Designing a minibinder against the mRNA interferase PemK

The target is the mRNA interferase PemK from Actinomycetes: MWPFKRPSAPTAQIGYAPVPDGRADPGEVCWAWVPFEDDPSRGKDRPVLIVGVEGDLWLALMLTSKDHDREAVEELPNGVAVDHFGHRWLDIGAGAWDREGRPSEVRLDRLLRLSKVRREGAALDEAMFRRVAAAAGISDRR

The starting minibinder is: NEEEEKKKNRKEVKKLDEINRKIGKEFIKFVKEKEKEGGMTEKQKKLSEIFYEKFKKIYDLQHDNGGDFDEAEKKEIKNKLEKVKKILEKIIQ

Nothing here is measured in a laboratory; every structure and every outcome is a computed prediction.

1. What happens when the binder changes from D to N at position 17? The mutant performs about like the starting design in silico, so the start remains the running best. In helix 1, D17 has no consistent partner on the target, and N17 only grazes the target's H68. Removing the negative charge seems to matter little at a position so loosely engaged.

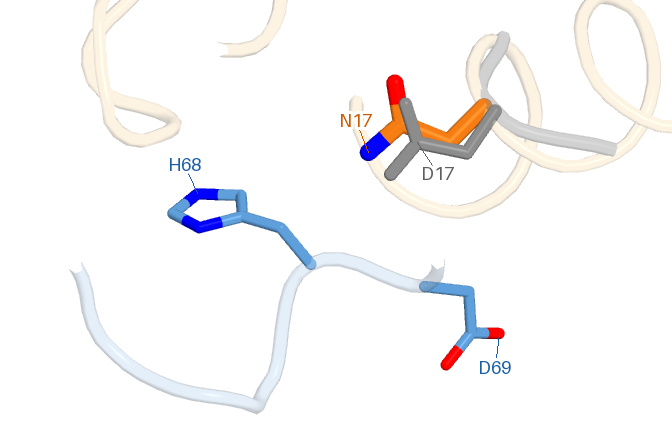
D to N at position 17, with the old side chain in gray, the new one in orange and the target's H68 and D69 in blue. Here and below, any dashes link polar atoms that lie close in one sampled model; a bond that most other predictions lack is treated as absent in the text.

2. How does the binder fare with L to E at position 61? It underperforms the running best, and L61 stays. This helix 2 leucine rests against the target's F36, whereas the glutamate mutant cannot be placed reliably on the target. A likely reason is that a charged carboxylate, which prefers water, makes a poor substitute for a hydrophobic side chain beside an aromatic ring.

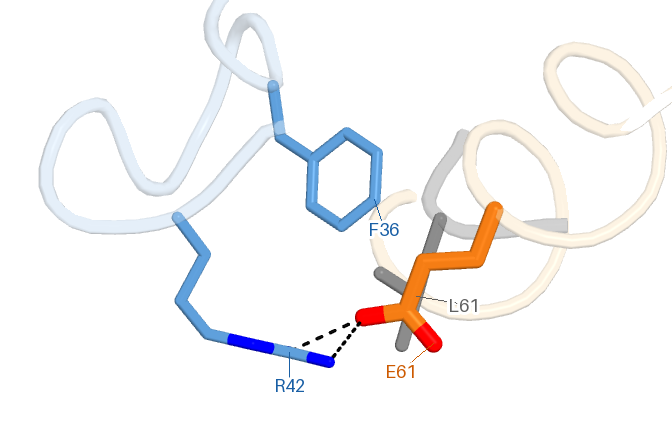
L to E at position 61, shown with the target's F36 and R42.

3. What is the effect of R to L at position 10? The mutant underperforms in silico and is set aside. From helix 1, R10 forms a salt bridge with the target's E100, although it also lies near the target's positive R102. Leucine leaves the binder's placement uncertain. It would remove both the attraction and the repulsion, and the result suggests that the attraction is worth more.

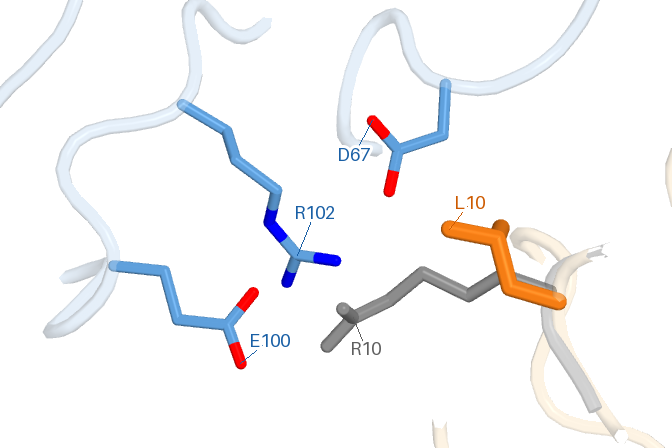
R to L at position 10, shown with the target's D67, E100 and R102.

4. Where does E to A at position 73 leave the design? It underperforms by a wide margin, so E73 is retained. The glutamate reaches from helix 3 to form a salt bridge with the target's K44, and the alanine mutant yields no dependable model of the complex. Alanine suits a helix well, which points to the missing charge pair as the probable cause.

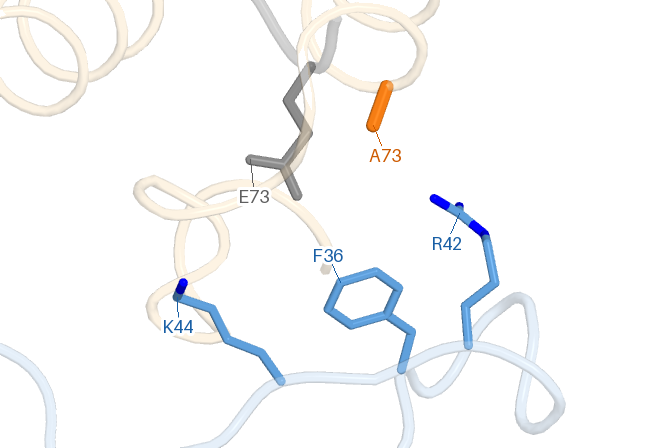
E to A at position 73, shown with the target's F36, R42 and K44.

5. What follows from D to G at position 68? This mutant underperforms, leaving the start as the running best. D68 lies in the binder's loop between helices 2 and 3 and makes a backbone hydrogen bond to the target's K44. With glycine, no clear binding arrangement emerges. Glycine could in principle make the same bond, so the contact alone does not explain the loss; added flexibility may unsettle the loop.

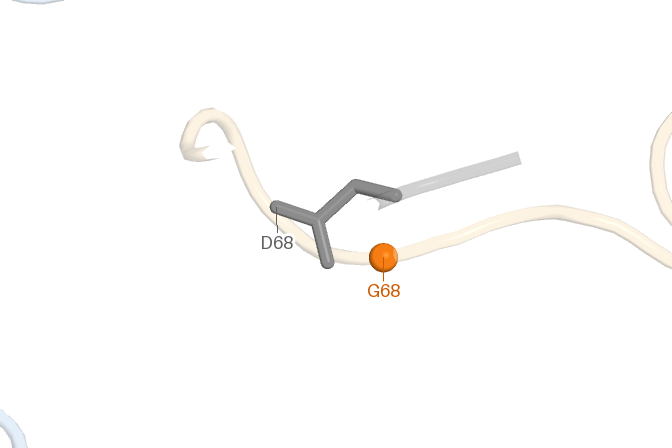
D to G at position 68, with no target residue near enough to be drawn.

6. How does I to G at position 28 compare with the running best? It outperforms it in silico, and G28 is carried forward. In helix 1, I28 lies against the target's H84, while G28 only brushes the target's W2. The gains appear elsewhere: the binder's M40 and S48 meet the target's F4, and its Y52 forms a hydrogen bond to the backbone of the target's K5. Removing the bulky side chain may make room for the target's N-terminal segment, despite glycine's usual cost in a helix.

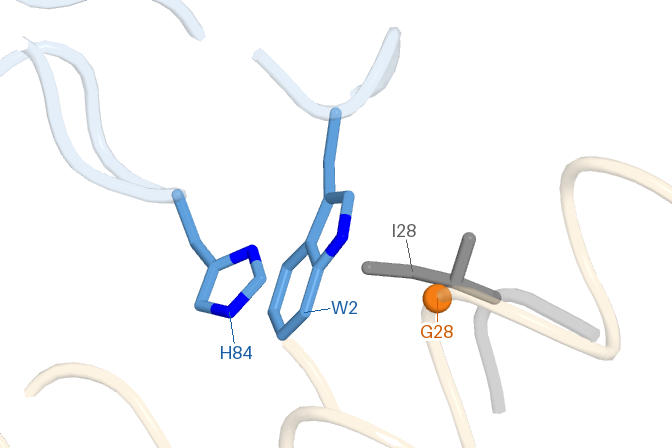
I to G at position 28, shown with the target's W2 and H84.

7. What does Y to M at position 52 do? The mutant falls far below the running best in silico, and tyrosine stays. Y52, in helix 2, sits against the target's W2, F4, K5 and F85 and bonds to the backbone of that K5. The methionine mutant has no trustworthy placement. Although hydrophobic, methionine lacks the flat ring and the hydroxyl, and either loss could be responsible.

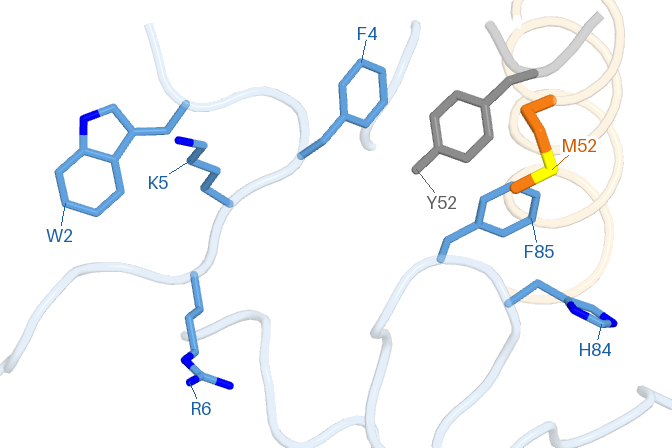
Y to M at position 52, shown with the target's W2, F4, K5, R6, H84 and F85.

8. What comes of D to N at position 60? The mutant outperforms the running best and takes its place. D60, in helix 2, holds a negative charge close to the target's acidic E37 and D38. N60 has nearly the same shape, but is neutral and makes a hydrogen bond to D38 while nestling against it. Trading repulsion for a bond plausibly explains the gain. Some contacts with the target's W2, F4 and K5 disappear, suggesting that those particular contacts are dispensable.

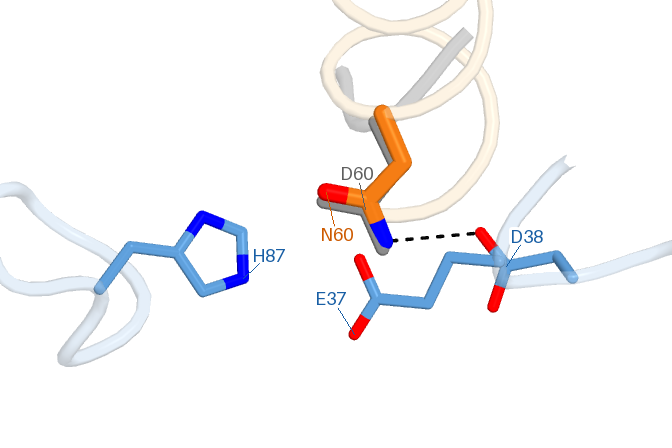
D to N at position 60, shown with the target's E37, D38 and H87.

9. How does the design respond to H to W at position 63? It comes out about level in silico, and the edit is not kept. H63, in helix 2, leans on the target's R70 and forms a hydrogen bond with it. W63 instead lies against the target's H68 and W89, while the binder's N60 gains a hydrogen bond to the target's H87. The old and new interactions appear to be of similar value.

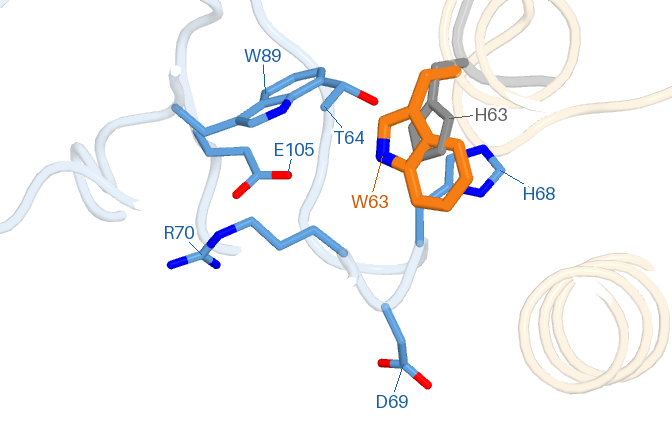
H to W at position 63, shown with target residues including H68, R70 and W89.

10. What is the result of K to F at position 56? The mutant underperforms severely, so K56 remains. This helix 2 lysine lies along the target's F85. Phenylalanine might seem a natural partner for that ring, yet the mutant finds no convincing position on the target. A rigid ring may fit badly where a flexible chain lies, or the positive charge may matter near the target's acidic residues.

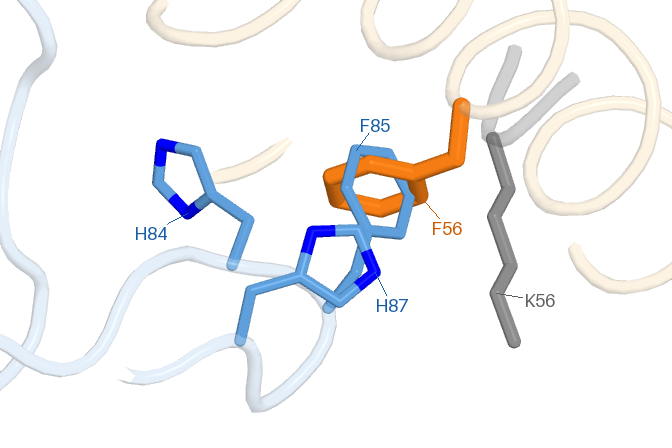
K to F at position 56, with the mutant laid onto the earlier design's pose beside the target's H84, F85 and H87.

11. What about H to I at position 63? This mutant outperforms in silico and becomes the running best. The histidine's hydrogen bond to the target's R70 gives way to isoleucine packing against the target's W89, with a backbone hydrogen bond to the target's R46. The binder's N60 also bonds to the target's H87, and its D64 no longer sits close to the target's like-charged E37. Tryptophan also reaches W89 without benefit, so the compact shape of isoleucine may be what lets the helix seat better.

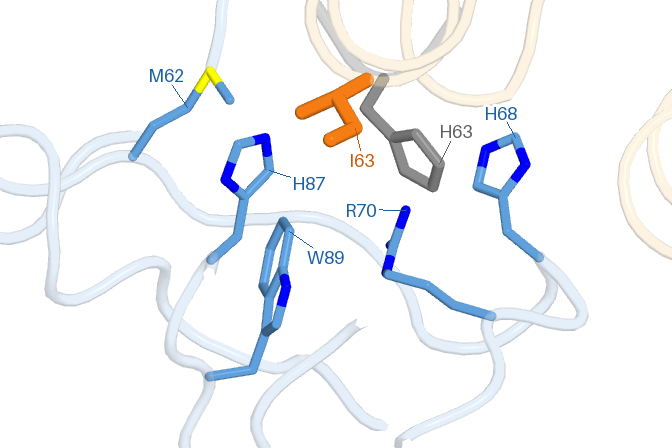
H to I at position 63, shown with the target's M62, H68, R70, H87 and W89.

12. How does K to R at position 14 perform? It roughly ties with the running best, which keeps K14. The lysine, in helix 1, only skims the target's D67 and D69, and arginine finds no lasting contact. A salt bridge between the binder's K6 and the target's E100 is also lost, at no evident cost. Exchanging one positive side chain for another seems to offer little here.

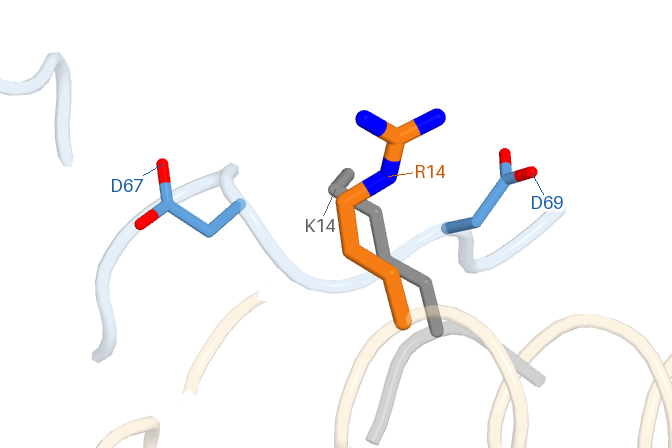
K to R at position 14, shown with the target's D67 and D69.

13. What happens with G to D at position 67 of the binder? The mutant outperforms the running best in silico, and the edit is carried forward. The loop glycine makes only glancing contact with the target's H68. Aspartate forms a hydrogen bond to that histidine and a salt bridge with the target's R102. These apparently outweigh its closeness to the target's own negative D67 and two losses: the salt bridge from binder K6 to target E100, and the backbone hydrogen bond from binder N65 to target K44.

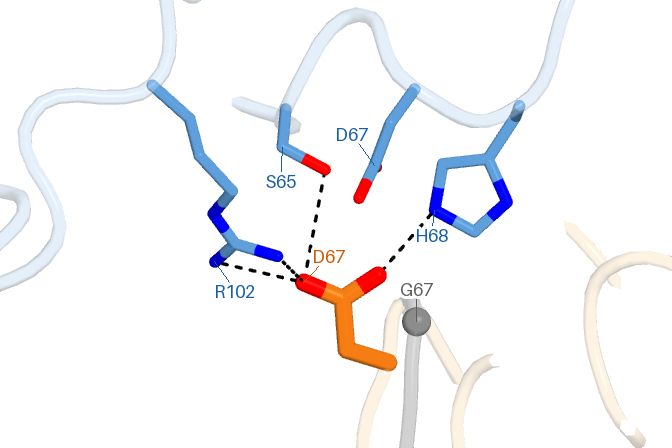
G to D at binder position 67, shown with the target's S65, D67, H68 and R102.

14. Where does F to L at position 55 rank? It neither outperforms nor underperforms the running best, and F55 stays. Both side chains press on the target's F85 from helix 2, suggesting that a hydrophobic residue can serve here without being aromatic. The mutant loses the contact of binder I63 with target R70 and the hydrogen bond of binder D67 to target H68, with little net effect.

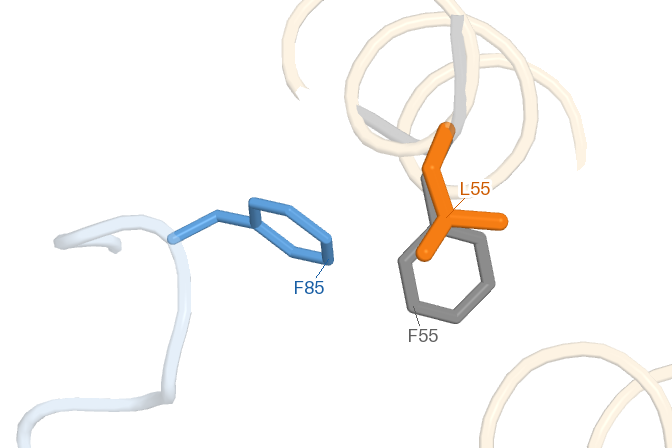
F to L at position 55, shown with the target's F85.

15. What does F to M at position 69 bring? Performance in silico is essentially unchanged, so the running best stands. In the binder's loop, F69 just reaches the target's K44, and M69 has similarly faint contact with the target's K44 and K66. The binder's N65 exchanges its hydrogen bond to K44 for one through the backbone. Neither side chain at position 69 seems to contribute much packing.

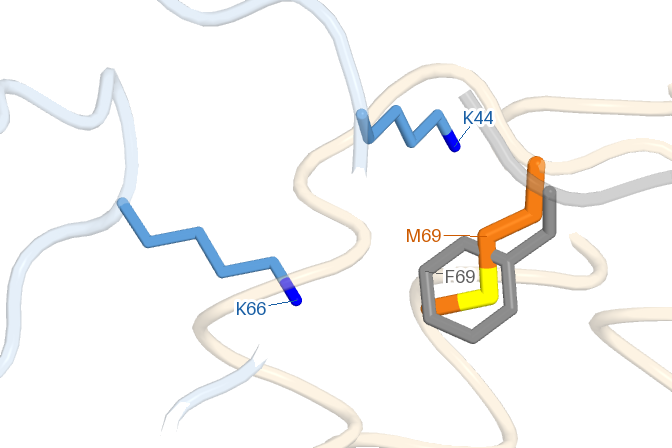
F to M at position 69, shown with the target's K44 and K66.

16. How does K to R at position 56 turn out? The mutant is on a par with the running best and is not adopted. Arginine preserves the lysine's contact with the target's F85 and adds a salt bridge to the target's D38, though the extra pairing brings no clear advantage. Set beside the phenylalanine result, this suggests a preference for a long, flexible, positive side chain, without separating shape from charge.

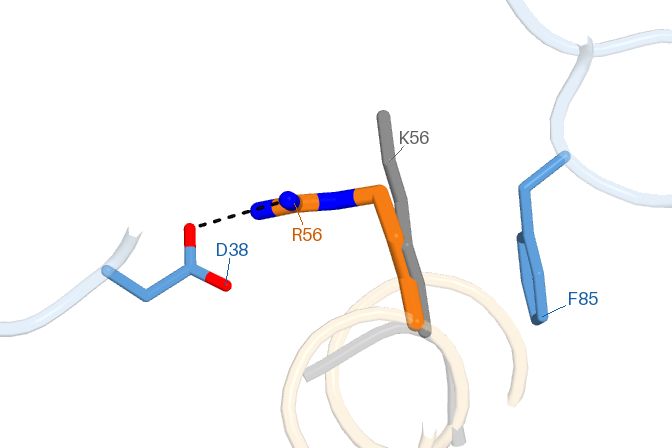
K to R at position 56, shown with the target's D38 and F85.

17. What is the outcome of F to R at position 69? The mutant about matches the running best in silico, and F69 is kept. Like phenylalanine, arginine hardly reaches the target's K44. Elsewhere, binder N65 gains a backbone hydrogen bond to K44, while binder D17 and I63 lose touch with target H68 and R70, respectively. The binder's D17 and E18 also come near the target's like-charged D67 and D69. Since F, M and R perform alike, position 69 is probably peripheral.

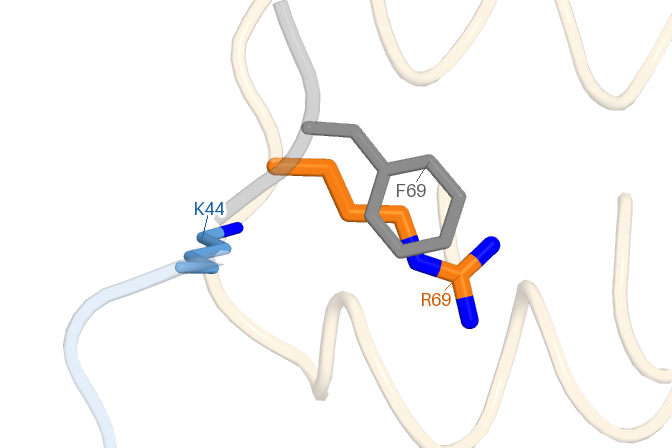
F to R at position 69, shown with the target's K44.

The best design overall is mutant 13, which combines I to G at position 28, D to N at position 60, H to I at position 63 and G to D at position 67. It far outperforms the start in silico, and its interface is predicted with confidence.

Its sequence is: NEEEEKKKNRKEVKKLDEINRKIGKEFGKFVKEKEKEGGMTEKQKKLSEIFYEKFKKIYNLQIDNGDDFDEAEKKEIKNKLEKVKKILEKIIQ

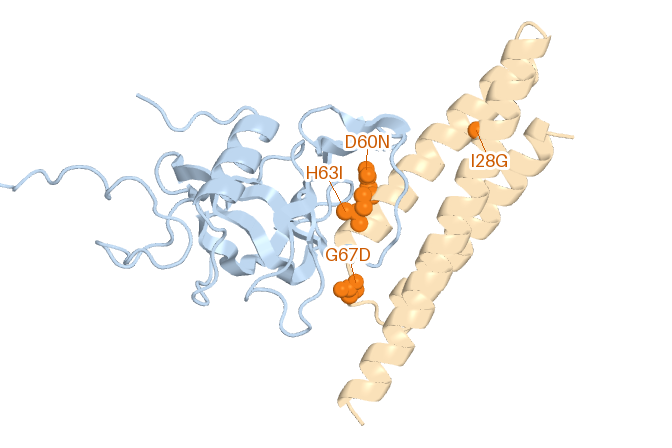
The whole final complex, with the target in pale blue, the binder in pale orange and the side chains that differ from the start as orange spheres.

The predictions favor a binder whose helix 2 covers the target's aromatic residues. Around the target's F85, they favor tyrosine at binder position 52, a hydrophobic F or L at 55 and a flexible, positive K or R at 56. Leucine at 61 suits the target's F36, and a compact isoleucine at 63 suits its W89. Beside the target's E37 and D38, a neutral amide at 60 is preferred to an acid. In helix 1, glycine is preferred to isoleucine at 28, although the reason is uncertain because the contacts it first brings do not persist in the final model.

Around this core, the predictions favor complementary charges: binder R10 with target E100, binder D67 with target R102, and especially binder E73 with target K44, which the binder's D68 also holds through a backbone bond. The final model further pairs binder Y59 with target D83, binder D64 with target R110 and binder E76 with target R42, though no mutant tests these. Binder positions 14, 17 and 69 tolerate the edits tried. For predicted binding, the things to avoid are removing the salt bridges at 10 and 73, placing an acid at 60 or 61, replacing the tyrosine at 52 with methionine, putting phenylalanine at 56 and introducing glycine at 68.